Substitutions in a nanobody against a Sphingomonas VapC family toxin

The binder covered a largely nonpolar surface near the C terminus of the target, where a helix ends and the chain continues as a loop. The target was a VapC family toxin of a type II toxin-antitoxin system from Sphingomonas sp., and the binder was a nanobody (VHH) of 117 residues. All structures and binding changes were computed from predicted interfaces, and none was measured.

Target sequence: MSLLVVDASVVGPLVFEDERSTLTPAIEALIASQDCSTAAHWPLEVANLILMGVRRGRALVADAQQAFELLDGLGLALDTETGTRAWSASYQLASKHRLTLYDAAYLELAKRSSAGLLSLDKRLVEAALSEGVAVPVLP

Starting nanobody: EVQLVESGGGLVQTGGSLRLSCTASGSISSFYFMGWYRQVPGTQYELVAGILSDDRKLYEDSVKGRFTISRDNAKNTLYLQMNSLKPEDTGMYYCAGYTNGVLEFSWGQGTQVTVSS

Backbone model:
């Protein structure tokens, strides 16, 4: 059982030089200390984030291959039910909280798993709190 | 285990006011988030108002301007001031939140608020 669901927003501080901050080691430490999971679309979302960032001239901390190795090394378990929940619970959460379906899927997983949600997205954090899902505080 | 106890519910007429209180067995200042949730029987809980550790406040749209959440760390108490009450505010109100290092909400037993026409 995962204790923490991780969305795509936490990837920026890990892989882009212009997003590195005091949050970066805190995010890494928190993920390393918990059993973590994510929605099935997370790999596509983070790969697109890196792809578009590089196309726009943003500097990676290393290169794309090393970024993917770092992300794989986080040990996130991929949810196998993201797709089957898309037209039911995830859609309902997206409608209720005015989230994209992609963001709502992370919240749906957190609720279904009785897990916390780690996200840097203000709107997703507020929706999580509204649903009784705990959100870790980063220093 | 932190325990939360609500009080201050009751019967009130439309347009009236109530103040709910929530006391904690541990220090209220250790909560990352505390909030008031309400439930009409047969429905899911909905967040009415919440307060984060940095004092940012969240309000459900239908209560904005009528309800005020606050906390008093010296009295170890979370409050919900409810003004201009409407029949649709009727429900069981729960105090809930989570503390540092615990990613699971603690819930109180609830206090009933009934708003008559």
């Amino acid at each position: 059982m995962s204790l923490l669901v991780v969305d795509a927003s936490v990837v920026g501080p890990l892989v882009f030089e212009d997003e590195r901050s005091t949050l970066t080691p805190a995010i890494e430490a928190l993920i390393a200390s918990q059993d973590c999971s994510t929605a099935a679309h997370w790999p596509l979302e983070v790969a697109n984030l890196i792809l578009m960032g590089v196309r726009r001239g943003r500097a990676l901390v290393a290169d794309a291959q090393q970024a993917f190795e770092l992300l794989d090394g986080l040990g996130l378990a991929l949810d196998t039910e993201t797709g089957t929940r898309a037209w039911s619970a995830s859609y309902q959460l997206a409608s209720k909280h005015r989230l994209t379906l992609y963001d709502a899927a992370y919240l749906e997983l957190a609720k279904r798993s009785s897990a916390g949600l780690l996200s840097l997205d203000k709107r997703l954090v507020e929706a999580a709190l509204s649903e009784g899902v705990a959100v870790p505080v980063l220093p | 285990e932190v325990q939360l106890v609500e009080s201050g519910g009751g019967l009130v007429q439309t347009g009236g006011s109530l103040r709910l209180s929530c006391t904690a067995s541990g220090s209220i200042s250790s909560f990352y988030f505390m909030g008031w949730y309400r439930q009409v029987p047969g429905t899911q809980y909905e967040l009415v108002a919440g307060i984060l550790s940095d004092d940012r406040k969240l309000y459900e749209d239908s209560v904005k301007g009528r309800f005020t959440i606050s906390r008093d760390n010296a009295k170890n108490t979370l409050y919900l001031q409810m003004n201009s009450l409407k029949p649709e505010d009727t429900g069981m109100y729960y105090c809930a939140g989570y503390t540092n290092g615990v990613l699971e909400f603690s819930w109180g037993q609830g206090t009933q608020v009934t708003v008559s026409s």

Residues were numbered sequentially along each chain, without an antibody numbering scheme. Each round made one or more substitutions in the best nanobody so far, termed the parent sequence.

Round 1. For the binder carrying p.Tyr32Arg, predicted association with the target was strongly disfavored relative to the parent sequence. In CDR1, Tyr32 had rested against target Val137, whereas the variant could not be placed with confidence. A flexible, charged side chain was probably a poor replacement for a ring beside this nonpolar residue.

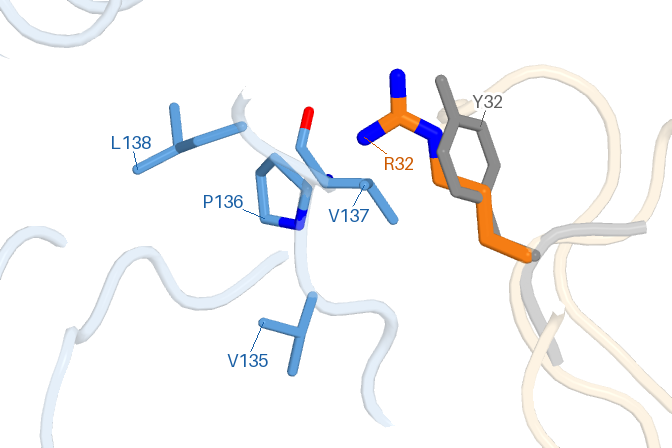
Close-up of p.Tyr32Arg overlaid on the parent pose, with the old side chain gray, the new one orange and target Val135 to Leu138 blue. These views use one predicted model apiece and draw its polar contacts as dashes; the description keeps to bonds found in a majority of the models.

Round 2. With p.Phe105Tyr in place, the binder was predicted to outbind the parent sequence. Both rings at this CDR3 position lay against target Gly132, Val133 and Ala134. Tyrosine preserved a flat face suited to this stretch of loop, although the unchanged contacts did not explain the benefit of its hydroxyl. The substitution was carried forward.

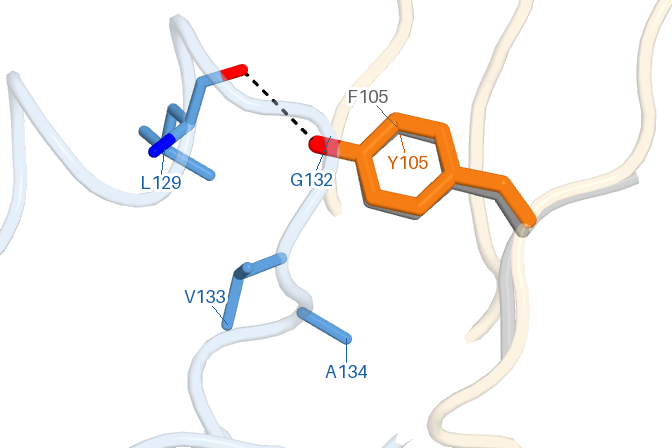
Binder p.Phe105Tyr beside target Leu129, Gly132, Val133 and Ala134.

Round 3. The p.Leu103Val change seemed to hurt modelled binding severely. Leu103 in CDR3 had contacted target Pro136, and no reliable pose emerged with valine. Valine is also hydrophobic but is shorter and branches nearer the backbone, so it may have failed to reach the proline ring. Leucine was retained.

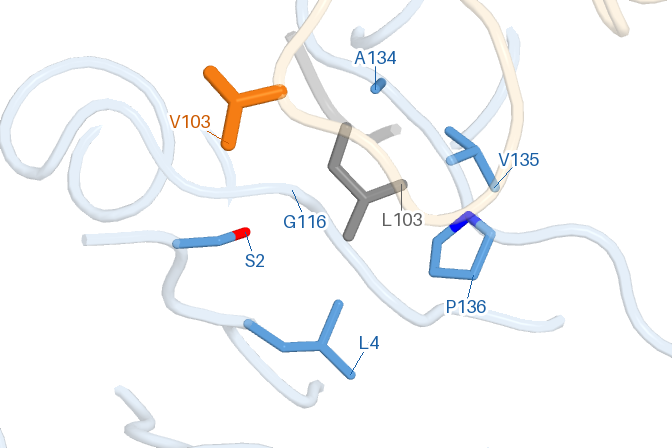
Binder p.Leu103Val overlaid on the parent pose near target Ala134, Val135 and Pro136.

Round 4. Together, p.Ser53Asn, p.Thr99Asn and p.Tyr105Phe greatly weakened predicted affinity for the target. Ser53 in CDR2 and Thr99 in CDR3 had made no consistent target contact, while Tyr105 had covered target Gly132 to Ala134. The variant had no dependable placement and was discarded. Reversing the earlier gain at position 105 probably contributed, but the three effects could not be separated.

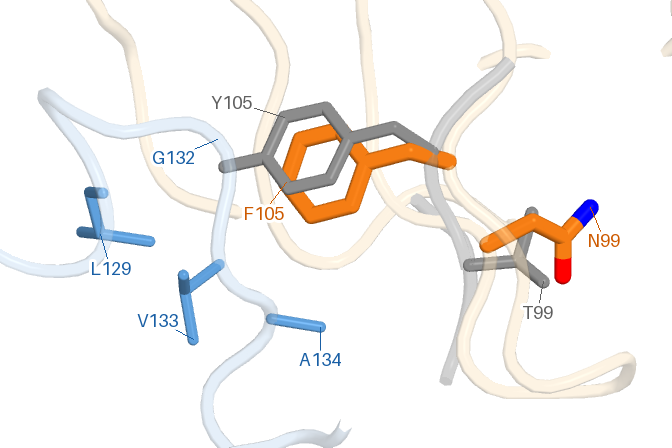
Binder p.Tyr105Phe and p.Thr99Asn overlaid on the parent pose, with target Leu129 and Gly132 to Ala134.

Round 5. For p.Tyr105Asp, the computed binding verdict was highly unfavorable. The ring that had lain along target Gly132, Val133 and Ala134 was gone, and the binding mode became uncertain. Aspartate offers little packing surface, and its charge would presumably be costly to bury against these uncharged residues.

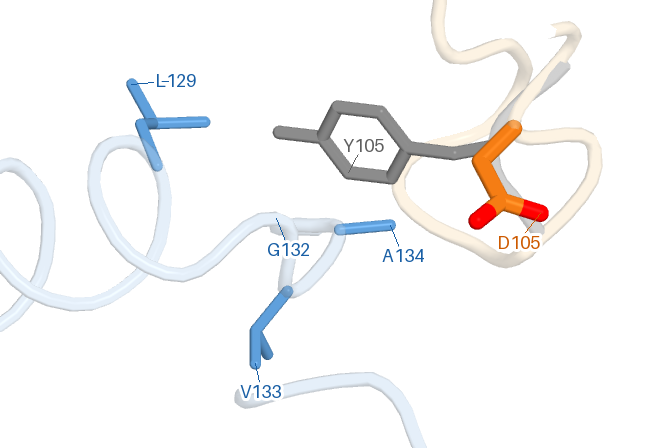
Binder p.Tyr105Asp superimposed on the parent pose beside target Leu129 and Gly132 to Ala134.

Round 6. In the model, p.Arg56Ser rendered the binder stickier toward the target than the parent sequence. Neither arginine nor serine at this CDR2 position touched the target consistently, so direct contacts did not account for the gain. Removing a long, positively charged side chain may have acted indirectly. Ser56 joined Tyr105 in the parent sequence.

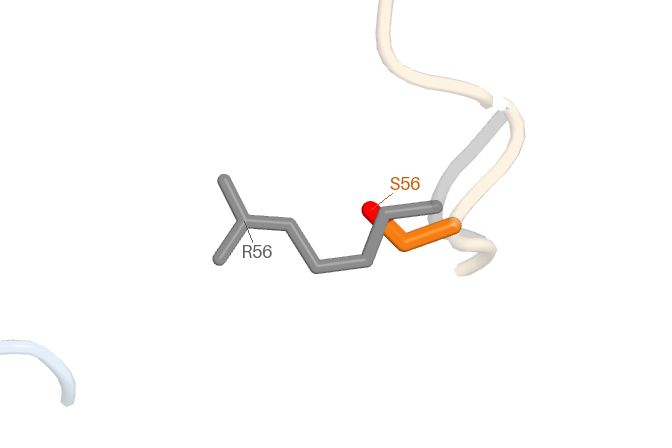
Binder p.Arg56Ser, with no target residue close enough to be drawn.

Round 7. For the binder carrying p.Lys57Thr, p.Thr99Asp and p.Tyr105Phe, modelled association was heavily disfavored relative to the parent sequence. Lys57 in CDR2 and Thr99 had lacked stable target contacts, leaving Tyr105, against target Gly132 to Ala134, as the only interface residue altered. No convincing complex was obtained, and the loss could not be assigned to any one substitution.

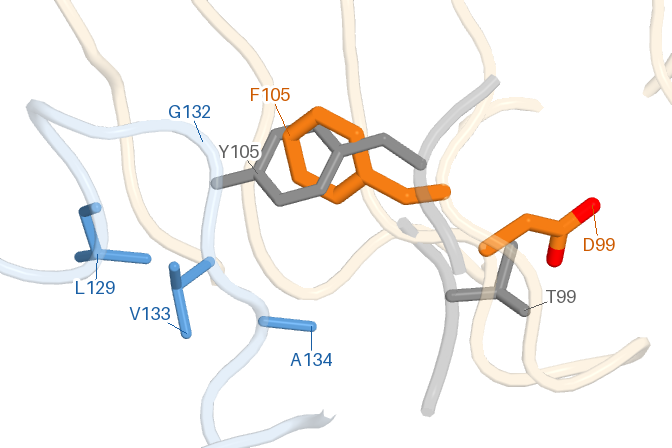
Binder p.Tyr105Phe and p.Thr99Asp overlaid on the parent pose, with target Leu129 and Gly132 to Ala134.

Round 8. With p.Tyr105Phe alone in place, the binder was predicted to underperform the parent sequence. Phenylalanine still met target Gly132, Val133 and Ala134, in agreement with round 2. The loss was smaller than in rounds 4 and 7, suggesting that the accompanying substitutions there had carried a cost of their own.

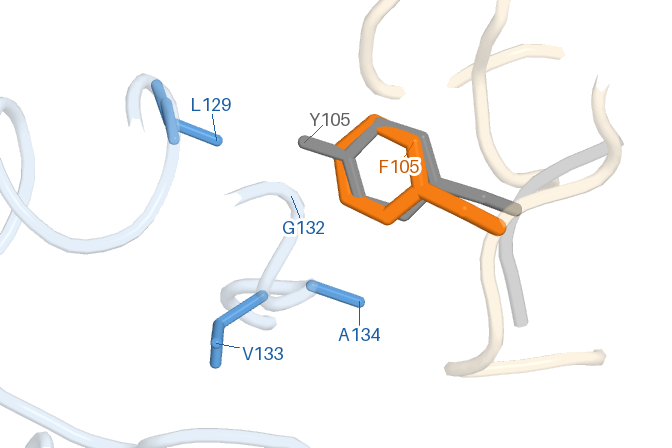
Binder p.Tyr105Phe beside target Leu129, Gly132, Val133 and Ala134.

Round 9. The combination of p.Tyr32His, p.Leu58Ile and p.Tyr105Asn seemed to hurt computed binding greatly. Tyr32 had contacted target Val137, Leu58 in CDR2 had contacted target Glu126, and Tyr105 had covered target Gly132 to Ala134. The variant could not be positioned reliably. Exchanging two tyrosines for smaller polar residues plausibly reduced packing, although altered branching at position 58 may also have mattered.

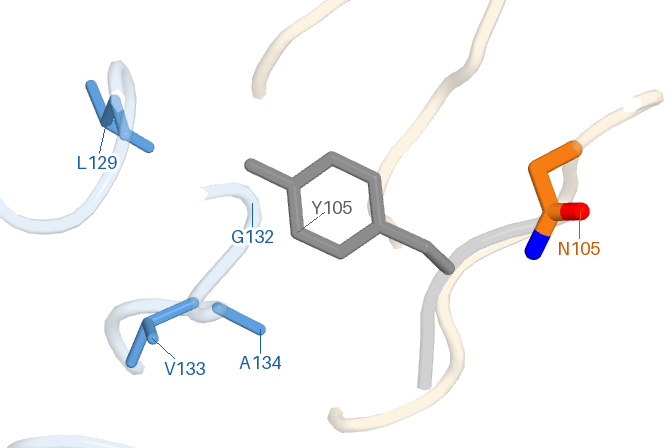
Binder p.Tyr105Asn superimposed on the parent pose near target Leu129 and Gly132 to Ala134.

Round 10. The substitution p.Tyr105Ser sharply weakened predicted affinity for the target. Tyrosine had spanned target Gly132 to Ala134, whereas serine yielded no trustworthy pose. A hydroxyl on a short side chain apparently could not stand in for one on an aromatic ring.

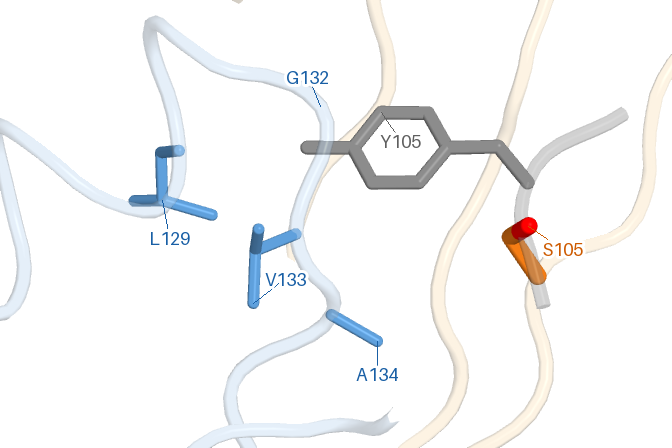
Binder p.Tyr105Ser with target Leu129, Gly132, Val133 and Ala134.

Round 11. For p.Tyr105His, the modelled binding verdict was strongly unfavorable. Tyrosine's packing along target Gly132 to Ala134 gave way to an uncertain placement of the binder. Histidine is aromatic but smaller and more polar, which suggested that this site required the size and hydrophobicity of a six-membered ring.

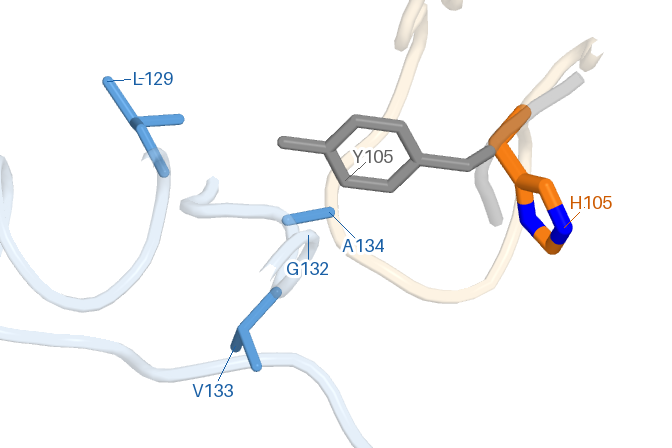
Binder p.Tyr105His overlaid on the parent pose beside target Leu129 and Gly132 to Ala134.

Round 12. In the prediction, p.Leu58Phe, p.Tyr98Arg and p.Leu103Val rendered the binder far less sticky toward the target. Tyr98 in CDR3 had lain against target Leu129, Ala134 and Val135 and formed a hydrogen bond to the Val135 backbone. Leu58 had met target Glu126, and Leu103 had met target Ala134 and Pro136. No credible pose remained. Arginine probably suited this nonpolar patch poorly, but p.Leu103Val had already been very damaging alone, so the cost of losing Tyr98 was not established.

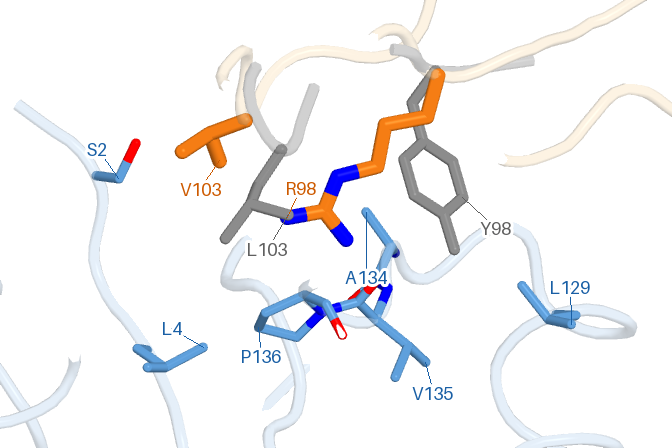
Binder p.Tyr98Arg and p.Leu103Val overlaid on the parent pose near target Leu129 and Ala134 to Pro136.

Round 13. For the binder carrying p.Leu52Phe, p.Lys57Thr and p.Asn100Ser, predicted association was favored over the parent sequence. In CDR2, Leu52 had only grazed target Leu129, whereas the larger phenylalanine settled against it. Position 57 had no persistent target contact before or after. In CDR3, Asn100 had rested on target Val137, which serine only brushed. Fuller hydrophobic coverage of Leu129 was a plausible source of the gain, but no variant isolated it. All three substitutions were carried forward.

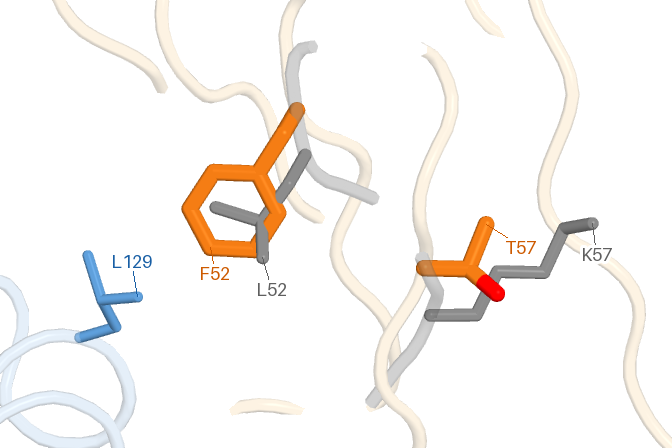
Binder p.Leu52Phe and p.Lys57Thr, with target Leu129.

Round 14. With p.Tyr105Phe in place in this new background, the binder was expected to underperform the parent sequence. The ring kept its contacts with target Gly132 to Ala134, but binder framework residue Tyr37 lost its packing against Gly132. The hydroxyl of Tyr105 may therefore have helped to seat neighboring parts of the interface, and tyrosine was retained.

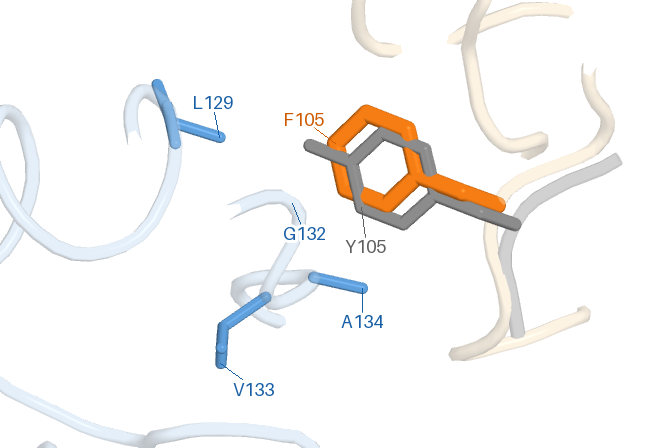
Binder p.Tyr105Phe alongside target Leu129 and Gly132 to Ala134.

Round 15. The p.Ser100Tyr change seemed to hurt predicted binding. Tyrosine pressed against target Val137, which serine had scarcely reached, so the contacts did not explain the loss. The bulky ring may have imposed a conformational cost on CDR3 that outweighed the added packing. Serine was kept.

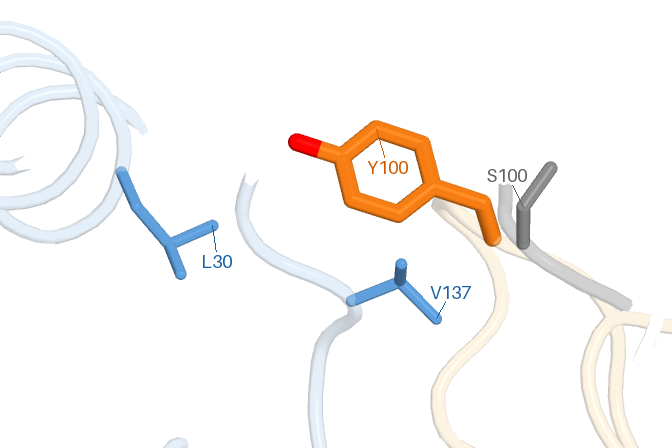
Binder p.Ser100Tyr with target Leu30 and Val137.

Round 16. The substitution p.Phe33Ser greatly weakened computed affinity for the target. Phe33 in CDR1 had leaned on target Leu129, and the serine variant had no well-defined placement. A small polar side chain probably left a gap in the hydrophobic cluster around that leucine.

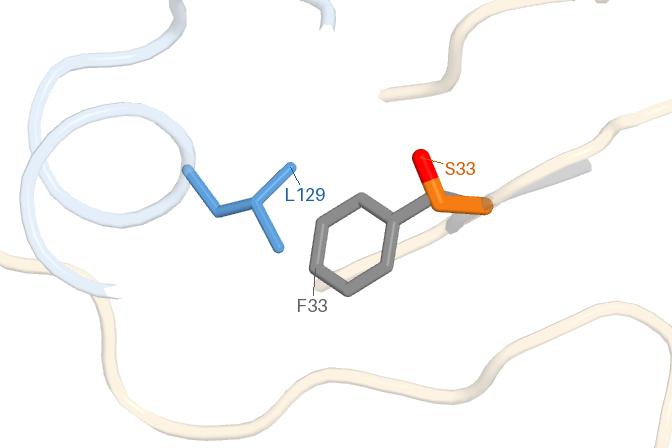
Binder p.Phe33Ser superimposed on the parent pose beside target Leu129.

Round 17. For p.Phe52Leu, p.Leu103Phe and p.Tyr105Arg together, the predicted binding verdict was highly unfavorable. Phe52 had engaged target Leu129, Leu103 had engaged target Ala134 and Pro136, and Tyr105 had covered target Gly132 to Ala134. The complex could no longer be modelled with confidence. The result fitted the earlier preference for a ring at position 105, although the individual contributions were unresolved.

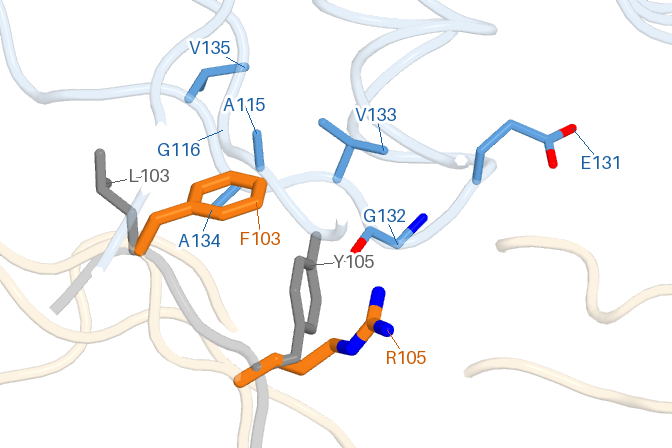
Binder p.Leu103Phe and p.Tyr105Arg overlaid on the parent pose near target Glu131 to Val135.

Round 18. In the model, p.Leu58Val rendered the binder much less sticky toward the target. Leu58 had lightly touched target Leu129, whereas valine made no lasting target contact, and binder Tyr37 gained packing against target Ser130. These small changes did not readily explain so large a loss. The shorter, beta-branched residue may have disturbed the seating of CDR2, and it was not adopted.

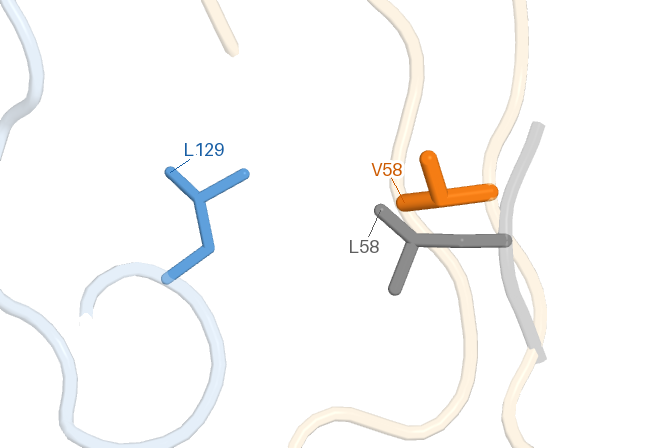
Binder p.Leu58Val with target Leu129.

The best design overall arose in round 13 and carried p.Leu52Phe, p.Arg56Ser, p.Lys57Thr, p.Asn100Ser and p.Phe105Tyr. Its predicted binding was far better than that of the starting nanobody, and its interface was modelled with moderate confidence.

Final nanobody: EVQLVESGGGLVQTGGSLRLSCTASGSISSFYFMGWYRQVPGTQYELVAGIFSDDSTLYEDSVKGRFTISRDNAKNTLYLQMNSLKPEDTGMYYCAGYTSGVLEYSWGQGTQVTVSS

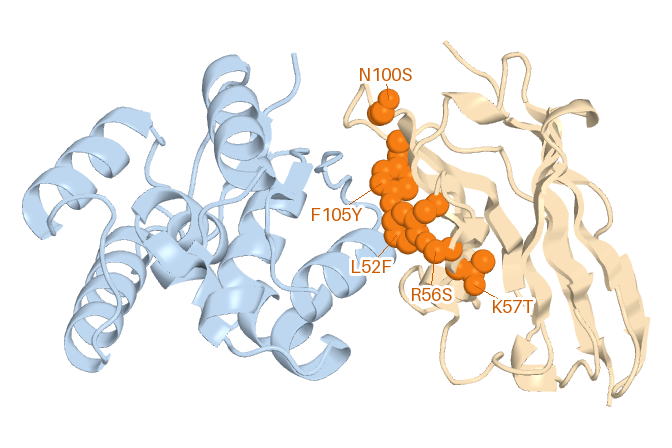
The whole final complex, with the target pale blue, the binder pale orange and the side chains that differ from the start as orange spheres.

Overall, the predictions favored aromatic and aliphatic coverage of target Leu129 and the loop from Gly132 to Val137. Binder Phe33, Leu47, Phe52 and Tyr98 gathered around Leu129, while Tyr37 and Tyr98 formed hydrogen bonds to the target backbone at Leu129 and Val135, respectively. Of these binder residues, only Phe33 was tested alone. Along the target loop, the favored binder residues were tyrosine at 105, with phenylalanine second, leucine at 103 against Ala134 and Pro136, and tyrosine at 32 against Val137. At the margins, the predictions preferred leucine to valine at 58, serine to arginine at 56 and serine to tyrosine at 100. They argued against shortening the leucines at 58 and 103, and against replacing the contacting rings with charged or smaller polar side chains.